# Tuning a nanobody against UPF0122 protein SAMN04487792_0668

The target is UPF0122 protein SAMN04487792_0668, or possibly one domain of it: MDELEKNETIGDLYAYYGKLLTKSQQNYFEDYYYNDLSLSEIAANHQVSRQAVYDNLRRCRKLLFNYEEKLQMQKEYNEIEQALASLSEIVKQKKQDQALSLINDLLAKMRGE

The starting nanobody, numbered sequentially along its chain: EVQLVESGGGLVRAGGSLRLSCAASLRIPPGIKVIYGWFRQDPGKEREFVAAINRSSDITSYPDSVKGRFTISKDNARNAVYLQMNNLKPEDTAVYYCAVVLINVVTLTSIKYWGQGTQVTVSS

In silico complex, binder last:
């Protein structure tokens, strides 16, 4: 069950990539992670075994992590957040030219330039 | 709010190529992340993932069934996305849909928009 741990990381990945999953996969994920249904409850609702539900959820997790490995949207968000933290320090040091350069770099990245 | 128009489908012989295009009418506020995607659907089945590209970069993802044969690309100035399909096989026959996924990373919500679909038929 540790492989199905409910944490902020898997929730963020689903927010990014959940729409790339099939509708069936989205329903299994949401039942377990959002609606807090047990594996047994999901199995009864879908008329499948508890193991089939577990395997489906494991596949969903693998797909979400693979999408991040390839598409890197969480990585991009973290880099922007780190750059904003650096910007705060640059502004405190009154390094106006460095601050403007970083702002323009961040805007270009956010705009897909 | 978002309109997607696909083009470029048709009939092609196995081993051939097609290039699909999708024009998107969208405005993207700062802080909204975008994935362009292509999906395909056989009658009676769910739409399945075929290709995706992160709009803010050129980073792409493909399932094994099309990797090496299909290439997604984008033109951000035109809000356009493309799918180059090479070495087509009869099992690639399907209706192909352009999709745009808008992701608000602050609220952790997303919306997906579909095009009308374009038929691709690969004859043996």
């Amino acid at each position: 069950m540790d492989e199905l741990e409910k944490n902020e990381t898997i929730g963020d990945l689903y927010a990014y990539y959940g729409k790339l999953l099939t509708k069936s996969q989205q329903n299994y994920f949401e039942d377990y992670y959002y609606n807090d249904l047990s594996l047994s409850e999901i199995a009864a609702n879908h008329q499948v075994s508890r193991q089939a539900v577990y395997d489906n959820l494991r596949r969903c997790r693998k797909l979400l992590f693979n999408y991040e490995e390839k598409l890197q949207m969480q990585k991009e968000y973290n880099e922007i957040e780190q750059a904003l933290a650096s910007l705060s320090e640059i502004v405190k040091q009154k390094k106006q030219d460095q601050a403007l350069s970083l702002i323009n770099d961040l805007l270009a990245k956010m705009r897909g330039e | 709010e978002v309109q997607l128009v696909e083009s470029g489908g048709g009939l092609v012989r196995a081993g051939g190529s097609l290039r699909l295009s999708c024009a998107a009418s969208l405005r993207i506020p700062p802080g909204i992340k975008v994935i362009y995607g292509w999906f395909r659907q056989d009658p009676g089945k769910e739409r399945e993932f075929v290709a995706a590209i992160n709009r803010s970069s050129d980073i792409t993802s493909y399932p094994d069934s099309v990797k090496g044969r299909f290439t997604i690309s984008k033109d951000n100035a035109r809000n356009a996305v493309y799918l180059q399909m090479n070495n087509l096989k009869p099992e690639d026959t399907a209706v192909y849909y352009c999709a745009v996924v808008l992701i608000n990373v602050v609220t952790l919500t997303s919306i997906k928009y579909w095009g009308q679909g374009t038929q691709v038929t690969v004859s043996s």

Every structure and every change in affinity below is a computed prediction, with no experimental measurement behind it.

## Round 1: Asn54Trp

Asn54, in the nanobody's CDR2, hydrogen-bonds to the target's Glu76 and to the backbone of its Leu71. With tryptophan in its place, predicted affinity falls sharply, and the starting design remains the incumbent, the best so far. The variant has no reliable modelled pose. A bulky indole probably cannot fit where the small amide makes its bonds.

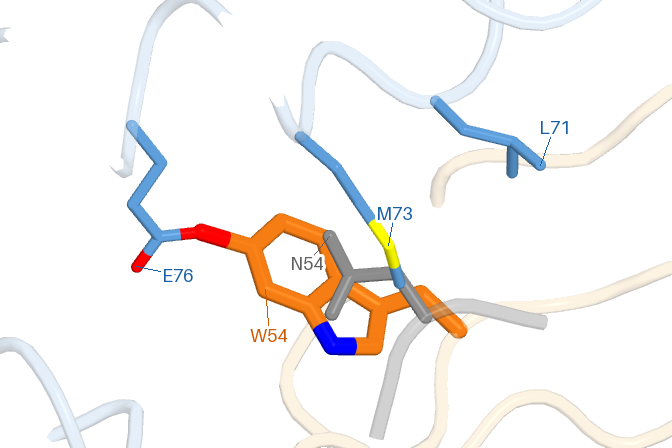
Asn54Trp beside the target's Leu71, Met73 and Glu76, with the old side chain in gray, the new one in orange and target residues in blue. Throughout, dashed lines are the polar contacts of just the one model drawn; the discussion ignores those that don't recur across predictions.

## Round 2: Ser110Asp

Ser110, in CDR3, only grazes the target's Ala15 and Lys19. Aspartate brings a steep fall in predicted affinity and is discarded. No convincing complex emerges, so contacts cannot explain the loss. A nearby lysine might seem to welcome an acid, but the cost of stripping water from a carboxylate may outweigh that attraction.

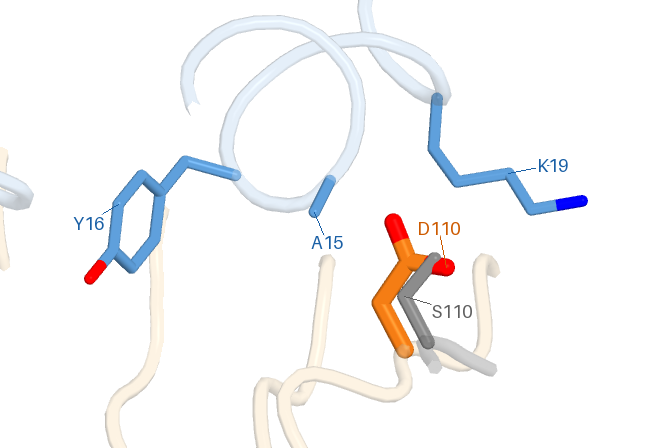
Ser110Asp near the target's Ala15, Tyr16 and Lys19.

## Round 3: Ser56Gln

In CDR2, Ser56 donates a hydrogen bond to the target's Glu76. Swapping it for glutamine leaves predicted affinity about level, and serine stays. Gln56 loses the bond and just brushes the target's Glu76, Lys109, Met110 and Gly112, while the nanobody's Phe49 slips off target Leu20. The serine's bond appears dispensable, perhaps because other binder residues also engage Glu76.

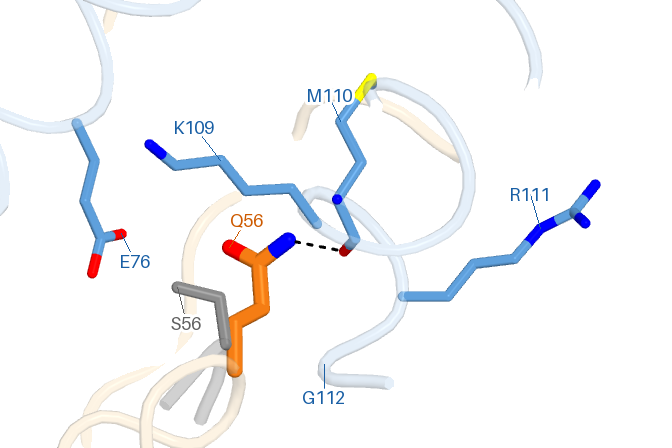
Ser56Gln with the target's Glu76, Lys109, Met110 and Gly112.

## Round 4: Ser61Leu

Ser61 of CDR2, which becomes leucine here, rests against the target's Lys70 and Leu71. Predicted affinity rises, making this the new incumbent.

Leu61 keeps those neighbours and also reaches target Tyr67. Nearby, the binder's Ala52 meets target Leu20 as Phe49 leaves it, and the binder's Ile59 lets go of target Lys70 and Gln72. The likely benefit is better hydrophobic cover for an aromatic ring, a leucine and the aliphatic stem of a lysine.

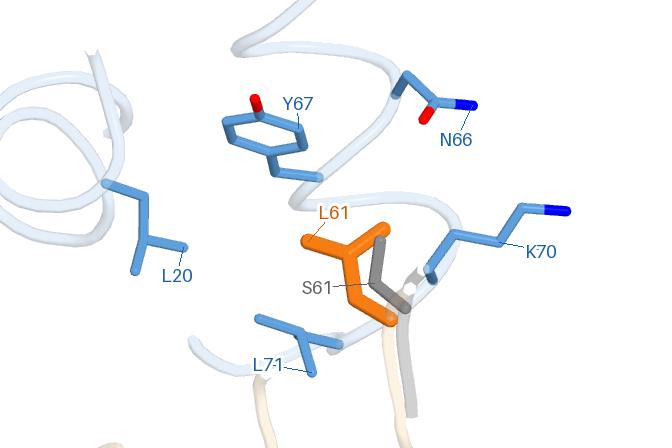
Ser61Leu among the target's Leu20, Tyr67, Lys70 and Leu71.

## Round 5: Pro30Phe and Lys112Arg

Pro30, in CDR1, has no lasting contact with the target. Lys112, in CDR3, lies along the target's Lys19 and hydrogen-bonds to its backbone. Together the substitutions raise predicted affinity, and both carry forward.

Phe30 finds the target's Met110, a good partner for an aromatic ring, while Arg112 preserves the lysine's contacts. The gain could come from the added packing, the guanidinium group or both.

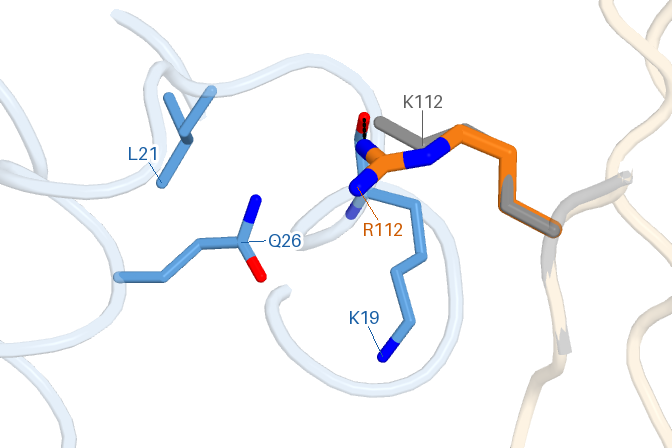
Lys112Arg with the target's Lys19, Leu21 and Gln26.

## Round 6: Val34Arg and Leu61Ile

Val34 of CDR1 makes only glancing contact with target Met73, and Leu61 sits against target Tyr67, Lys70 and Leu71. For this pair, predicted affinity falls a long way, so neither is kept. The complex can no longer be modelled with confidence. A long, charged arginine is the more drastic change and might disturb CDR1, but isoleucine's different branching could also contribute.

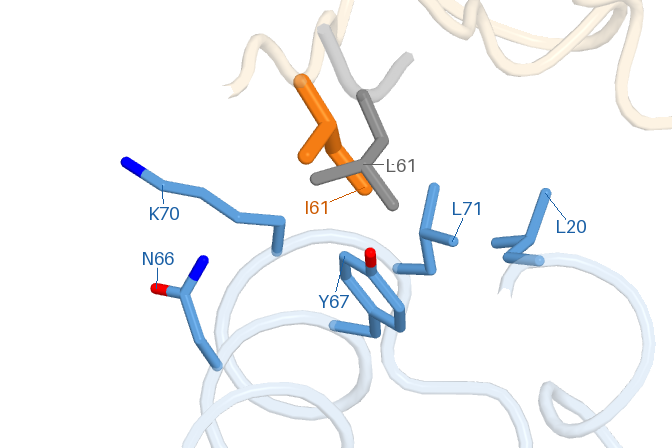
Leu61Ile near the target's Tyr67, Lys70 and Leu71.

## Round 7: Ile59Arg

In the incumbent, Ile59 of CDR2 leans on the target's Leu71. Arginine here gives a rise in predicted affinity and is adopted.

Arg59 holds on to Leu71, adds target Gln72 and hydrogen-bonds to the backbone of target Lys70. The binder's Phe49 also returns to target Leu20. Arginine plausibly does two jobs, packing with its stem while its tip reaches a backbone carbonyl.

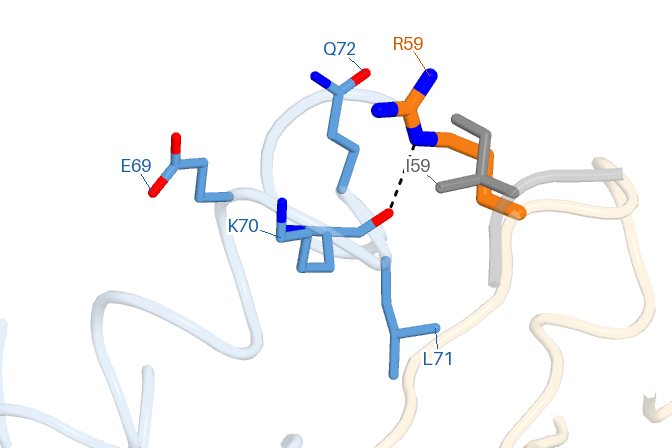
Ile59Arg alongside the target's Glu69, Lys70, Leu71 and Gln72.

## Round 8: Leu61Ser

This substitution restores the original serine where Leu61 touches the target's Tyr67, Lys70 and Leu71. Predicted affinity hardly moves, and the incumbent keeps leucine.

Ser61 gives up Tyr67, and the binder's Ala52 loses target Leu20, undoing the contacts gained in round 4. Leucine's advantage seems to depend on context: with Arg59 now holding the same stretch of target, it may matter less.

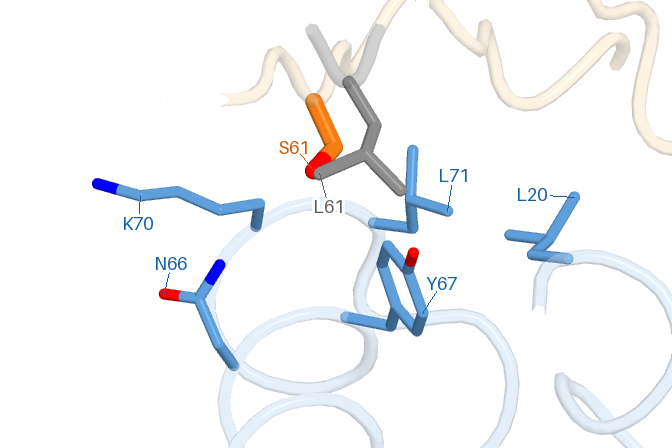
Leu61Ser with the target's Leu20, Tyr67, Lys70 and Leu71.

## Round 9: Lys33Phe and Ser56Asn

Lys33, in CDR1, lies against target Met73 and forms a salt bridge with target Glu76, the acid that Ser56 also bonds to. Changing both makes little difference to predicted affinity, and the incumbent stands.

Phe33 contacts the target's Met73 and Tyr77, and Asn56 settles against its Gly112. Both polar links to Glu76 are gone, so aromatic packing may be making up for them.

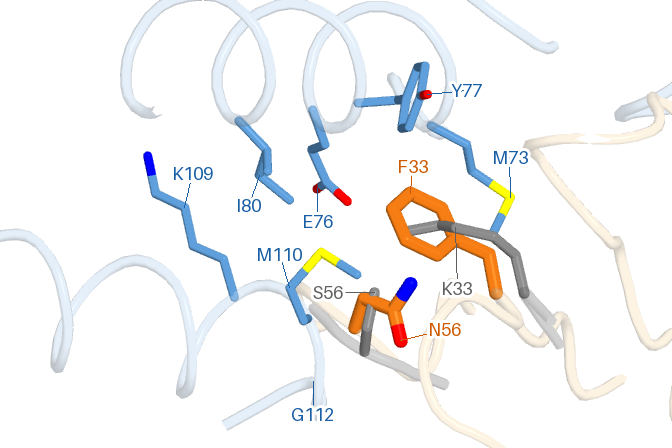
Lys33Phe and Ser56Asn near the target's Met73, Glu76, Tyr77 and Gly112.

## Round 10: Val101Ala

Val101, in CDR3, presses against the target's Lys19. Trimming it to alanine causes a large fall in predicted affinity, so valine stays.

Ala101 has no consistent target contact, and the losses spread. The binder's Ile35 leaves target Leu20, its Phe49 leaves target Tyr67, and its Glu46 drops a hydrogen bond to the backbone of target Ser24. This suggests that valine helps seat the whole binding face.

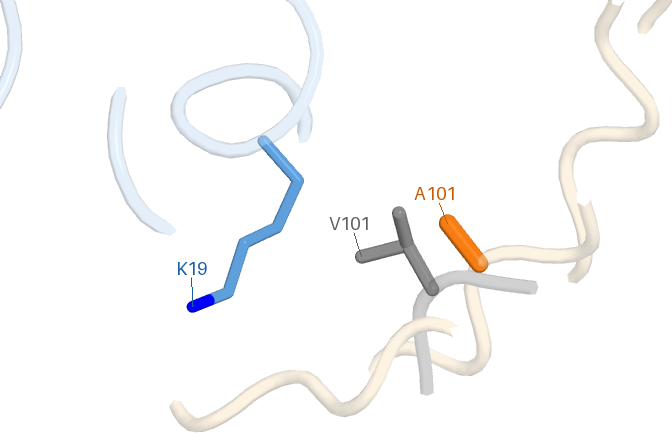
Val101Ala next to the target's Lys19.

## Round 11: Ile28Thr

Ile28 is a CDR1 residue with no regular partner on the target. With threonine, predicted affinity is essentially unchanged, and the substitution is not taken up. Thr28 makes no stable contact either, which probably explains why the added polarity matters so little.

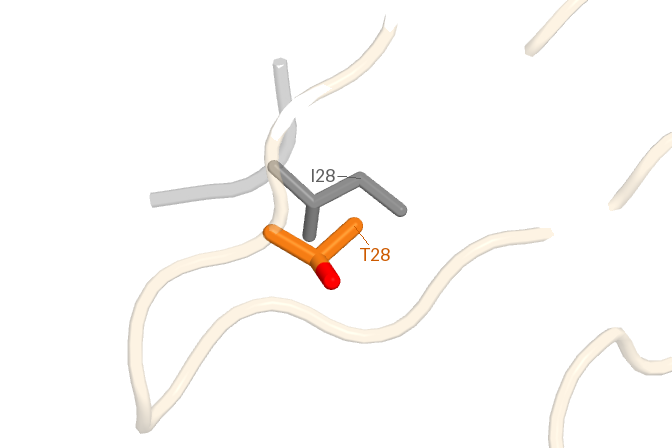
Ile28Thr, with no target residue close enough to draw.

## Round 12: Arg59Gly

Arg59 bonds to the backbone of target Lys70 and lies against target Leu71 and Gln72. Replacing it with glycine makes predicted affinity fall, and arginine is retained.

Gly59 merely skims Lys70 and Leu71, and the binder's Glu46 loses its bond to target Ser24. Together with round 7, this supports a direct role for the arginine side chain, though glycine may also loosen the loop.

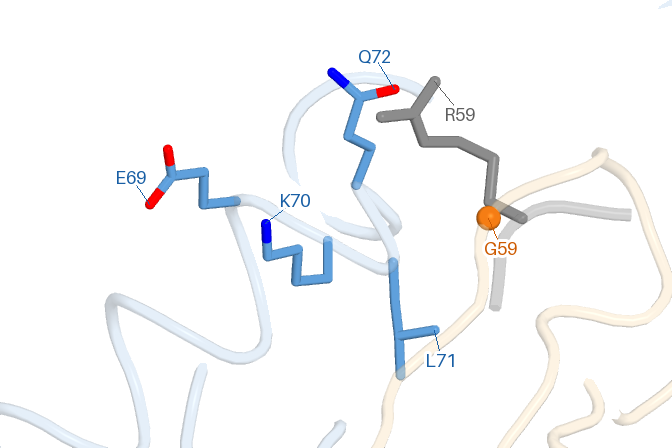
Arg59Gly beside the target's Lys70, Leu71 and Gln72.

## Round 13: Lys33Tyr and Leu61Val

Lys33 contacts the target's Met73 and Glu76, while Leu61 covers its Tyr67, Lys70 and Leu71. Predicted affinity holds steady with the two substitutions, leaving the incumbent in place.

Tyr33 trades the salt bridge for packing against target Met73, Glu76 and Tyr77. Val61 keeps leucine's partners, although the binder's Phe49 loses target Leu20. Since valine branches like isoleucine, suspicion for round 6 shifts toward Val34Arg, without settling the matter.

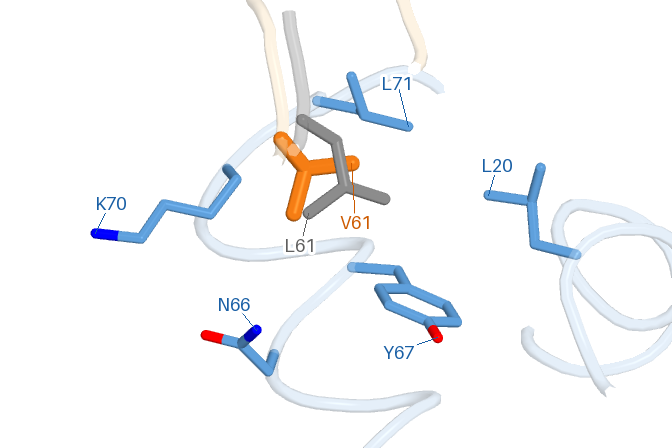
Leu61Val among the target's Leu20, Tyr67, Lys70 and Leu71.

## Round 14: Asp58Gly

Asp58 belongs to CDR2 but does not engage the target in any sustained way. Glycine has no clear effect on predicted affinity and is left behind. It makes no lasting contact of its own, so neither charge nor side chain seems important here.

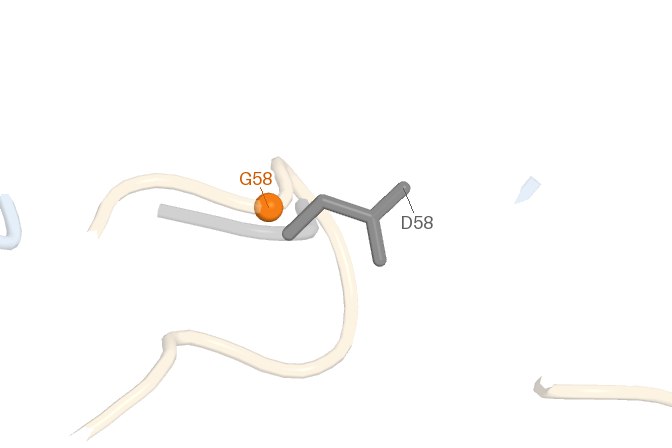
Asp58Gly, with no target residue near enough to be shown.

## Round 15: Ser110Gln and Arg112Tyr

Both positions are in CDR3: Ser110 lightly touches target Ala15 and Lys19, and Arg112 rests on that lysine and bonds to its backbone. Predicted affinity falls, and the pair is dropped.

Gln110 actually gains contacts, hydrogen-bonding to the backbone of target Tyr14 and Ala15 and packing against Ala15 and Lys19. Tyr112 stays on Lys19 but loses the backbone bond, and the binder's Ile35 parts from target Leu20. Those losses may outweigh the gains, though neither substitution is tested alone.

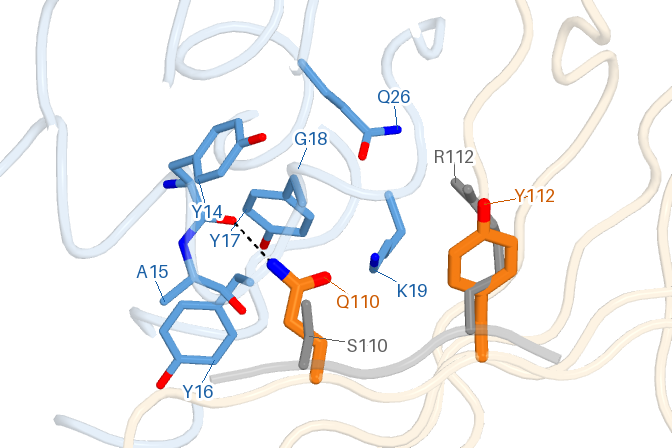
Ser110Gln and Arg112Tyr with the target's Tyr14, Ala15 and Lys19.

## Round 16: Ser56Asn

Asparagine now replaces Ser56, a hydrogen-bond partner of target Glu76, with no accompanying change. Predicted affinity stays much the same, and so does the incumbent.

Like glutamine in round 3, Asn56 has only faint contact with the target's Glu76, Lys109, Met110 and Gly112, and the binder's Phe49 loses target Leu20. Again the serine's bond looks optional.

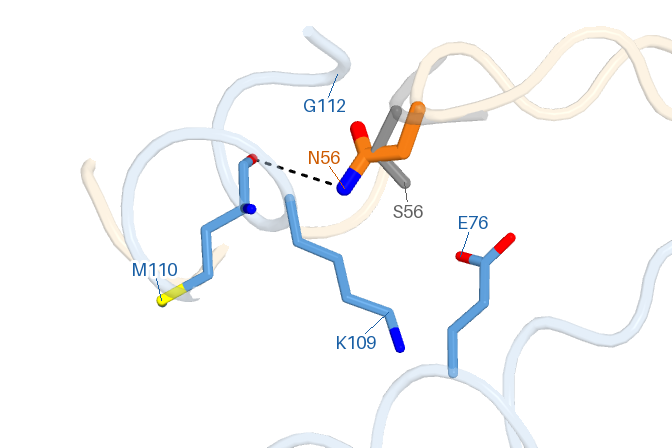
Ser56Asn near the target's Glu76, Lys109, Met110 and Gly112.

## Round 17: Lys33Leu and Ala52Met

Lys33 touches target Met73 and pairs with target Glu76, while Ala52 of CDR2 sits against target Leu20. The result is a fall in predicted affinity, and neither substitution survives.

Leu33 keeps only Met73, losing the salt bridge without reaching target Tyr77 as the aromatics do. Met52 extends to target Leu71, but the binder's Ile35 and Phe49 both lose target Leu20, and its Val101 loses target Lys19. Crowding by methionine could be responsible, as could the uncompensated salt bridge.

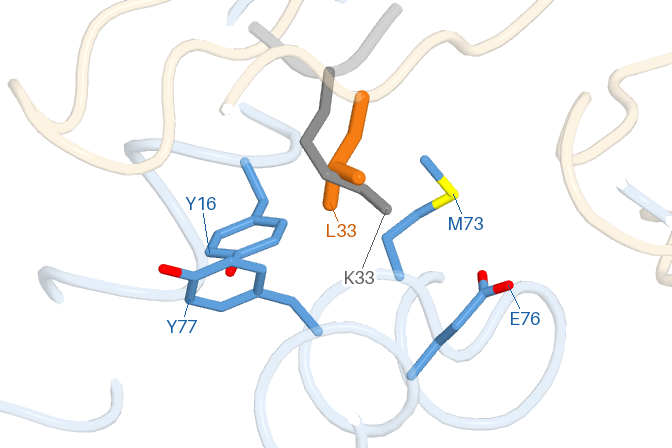
Lys33Leu with the target's Tyr16, Met73, Glu76 and Tyr77.

## Round 18: Ile103Val

Ile103, in CDR3, nestles against the target's Tyr16 and Met73. Shortening it to valine leaves predicted affinity roughly where it was, and isoleucine remains. Val103 keeps Tyr16 but falls short of Met73, suggesting that this second contact adds little.

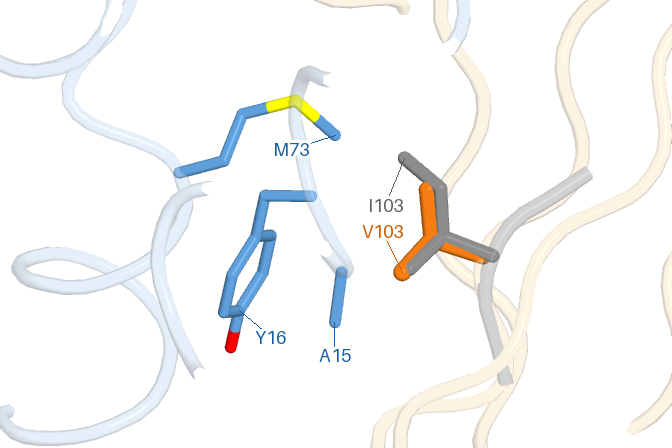
Ile103Val beside the target's Ala15, Tyr16 and Met73.

## The resulting design

The best design is the incumbent from round 7, carrying Pro30Phe, Ile59Arg, Ser61Leu and Lys112Arg. Its predicted affinity is far above the starting nanobody's, and its interface is modelled with confidence.

Its sequence: EVQLVESGGGLVRAGGSLRLSCAASLRIPFGIKVIYGWFRQDPGKEREFVAAINRSSDRTLYPDSVKGRFTISKDNARNAVYLQMNNLKPEDTAVYYCAVVLINVVTLTSIRYWGQGTQVTVSS

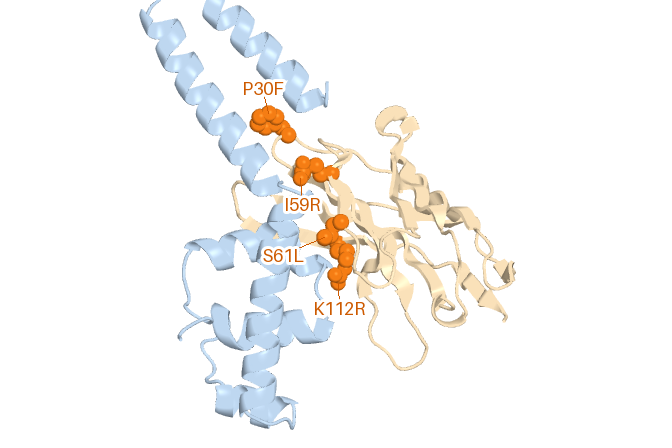
The whole final complex, with the target in pale blue, the nanobody in pale orange and the side chains that differ from the start as orange spheres.

## What this target wants from a binder

The predictions favor hydrophobic cover over the target's helices. The binder's Ile35, Phe39, Phe49 and Ala52 gather around target Leu20, Ile103 and Val105 meet target Tyr16, and Val101 lies against target Lys19. Valine at 101 matters far more than its modest contact suggests. Leucine at binder position 61 suits target Tyr67, Lys70 and Leu71, although its advantage fades in the later design.

They also favor well-placed hydrogen bonds, particularly to the target's backbone: a compact Asn54 for target Leu71 and Glu76, a long Arg59 for target Lys70, and arginine or lysine at 112 for target Lys19. The framework's Glu46 adds bonds to target Lys23 and Ser24. Phe30 helps only as part of a tested pair, and its contact with target Met110 is not a consistent feature of the final model.

Binder positions 28, 56, 58 and 103 tolerate the changes tried, and position 33 appears to accept lysine or an aromatic ring. The predictions argue against tryptophan at 54, aspartate at 110, alanine at 101 and glycine at 59. Arg34, Tyr112, Leu33 and Met52 also call for caution, though each is seen only alongside another substitution.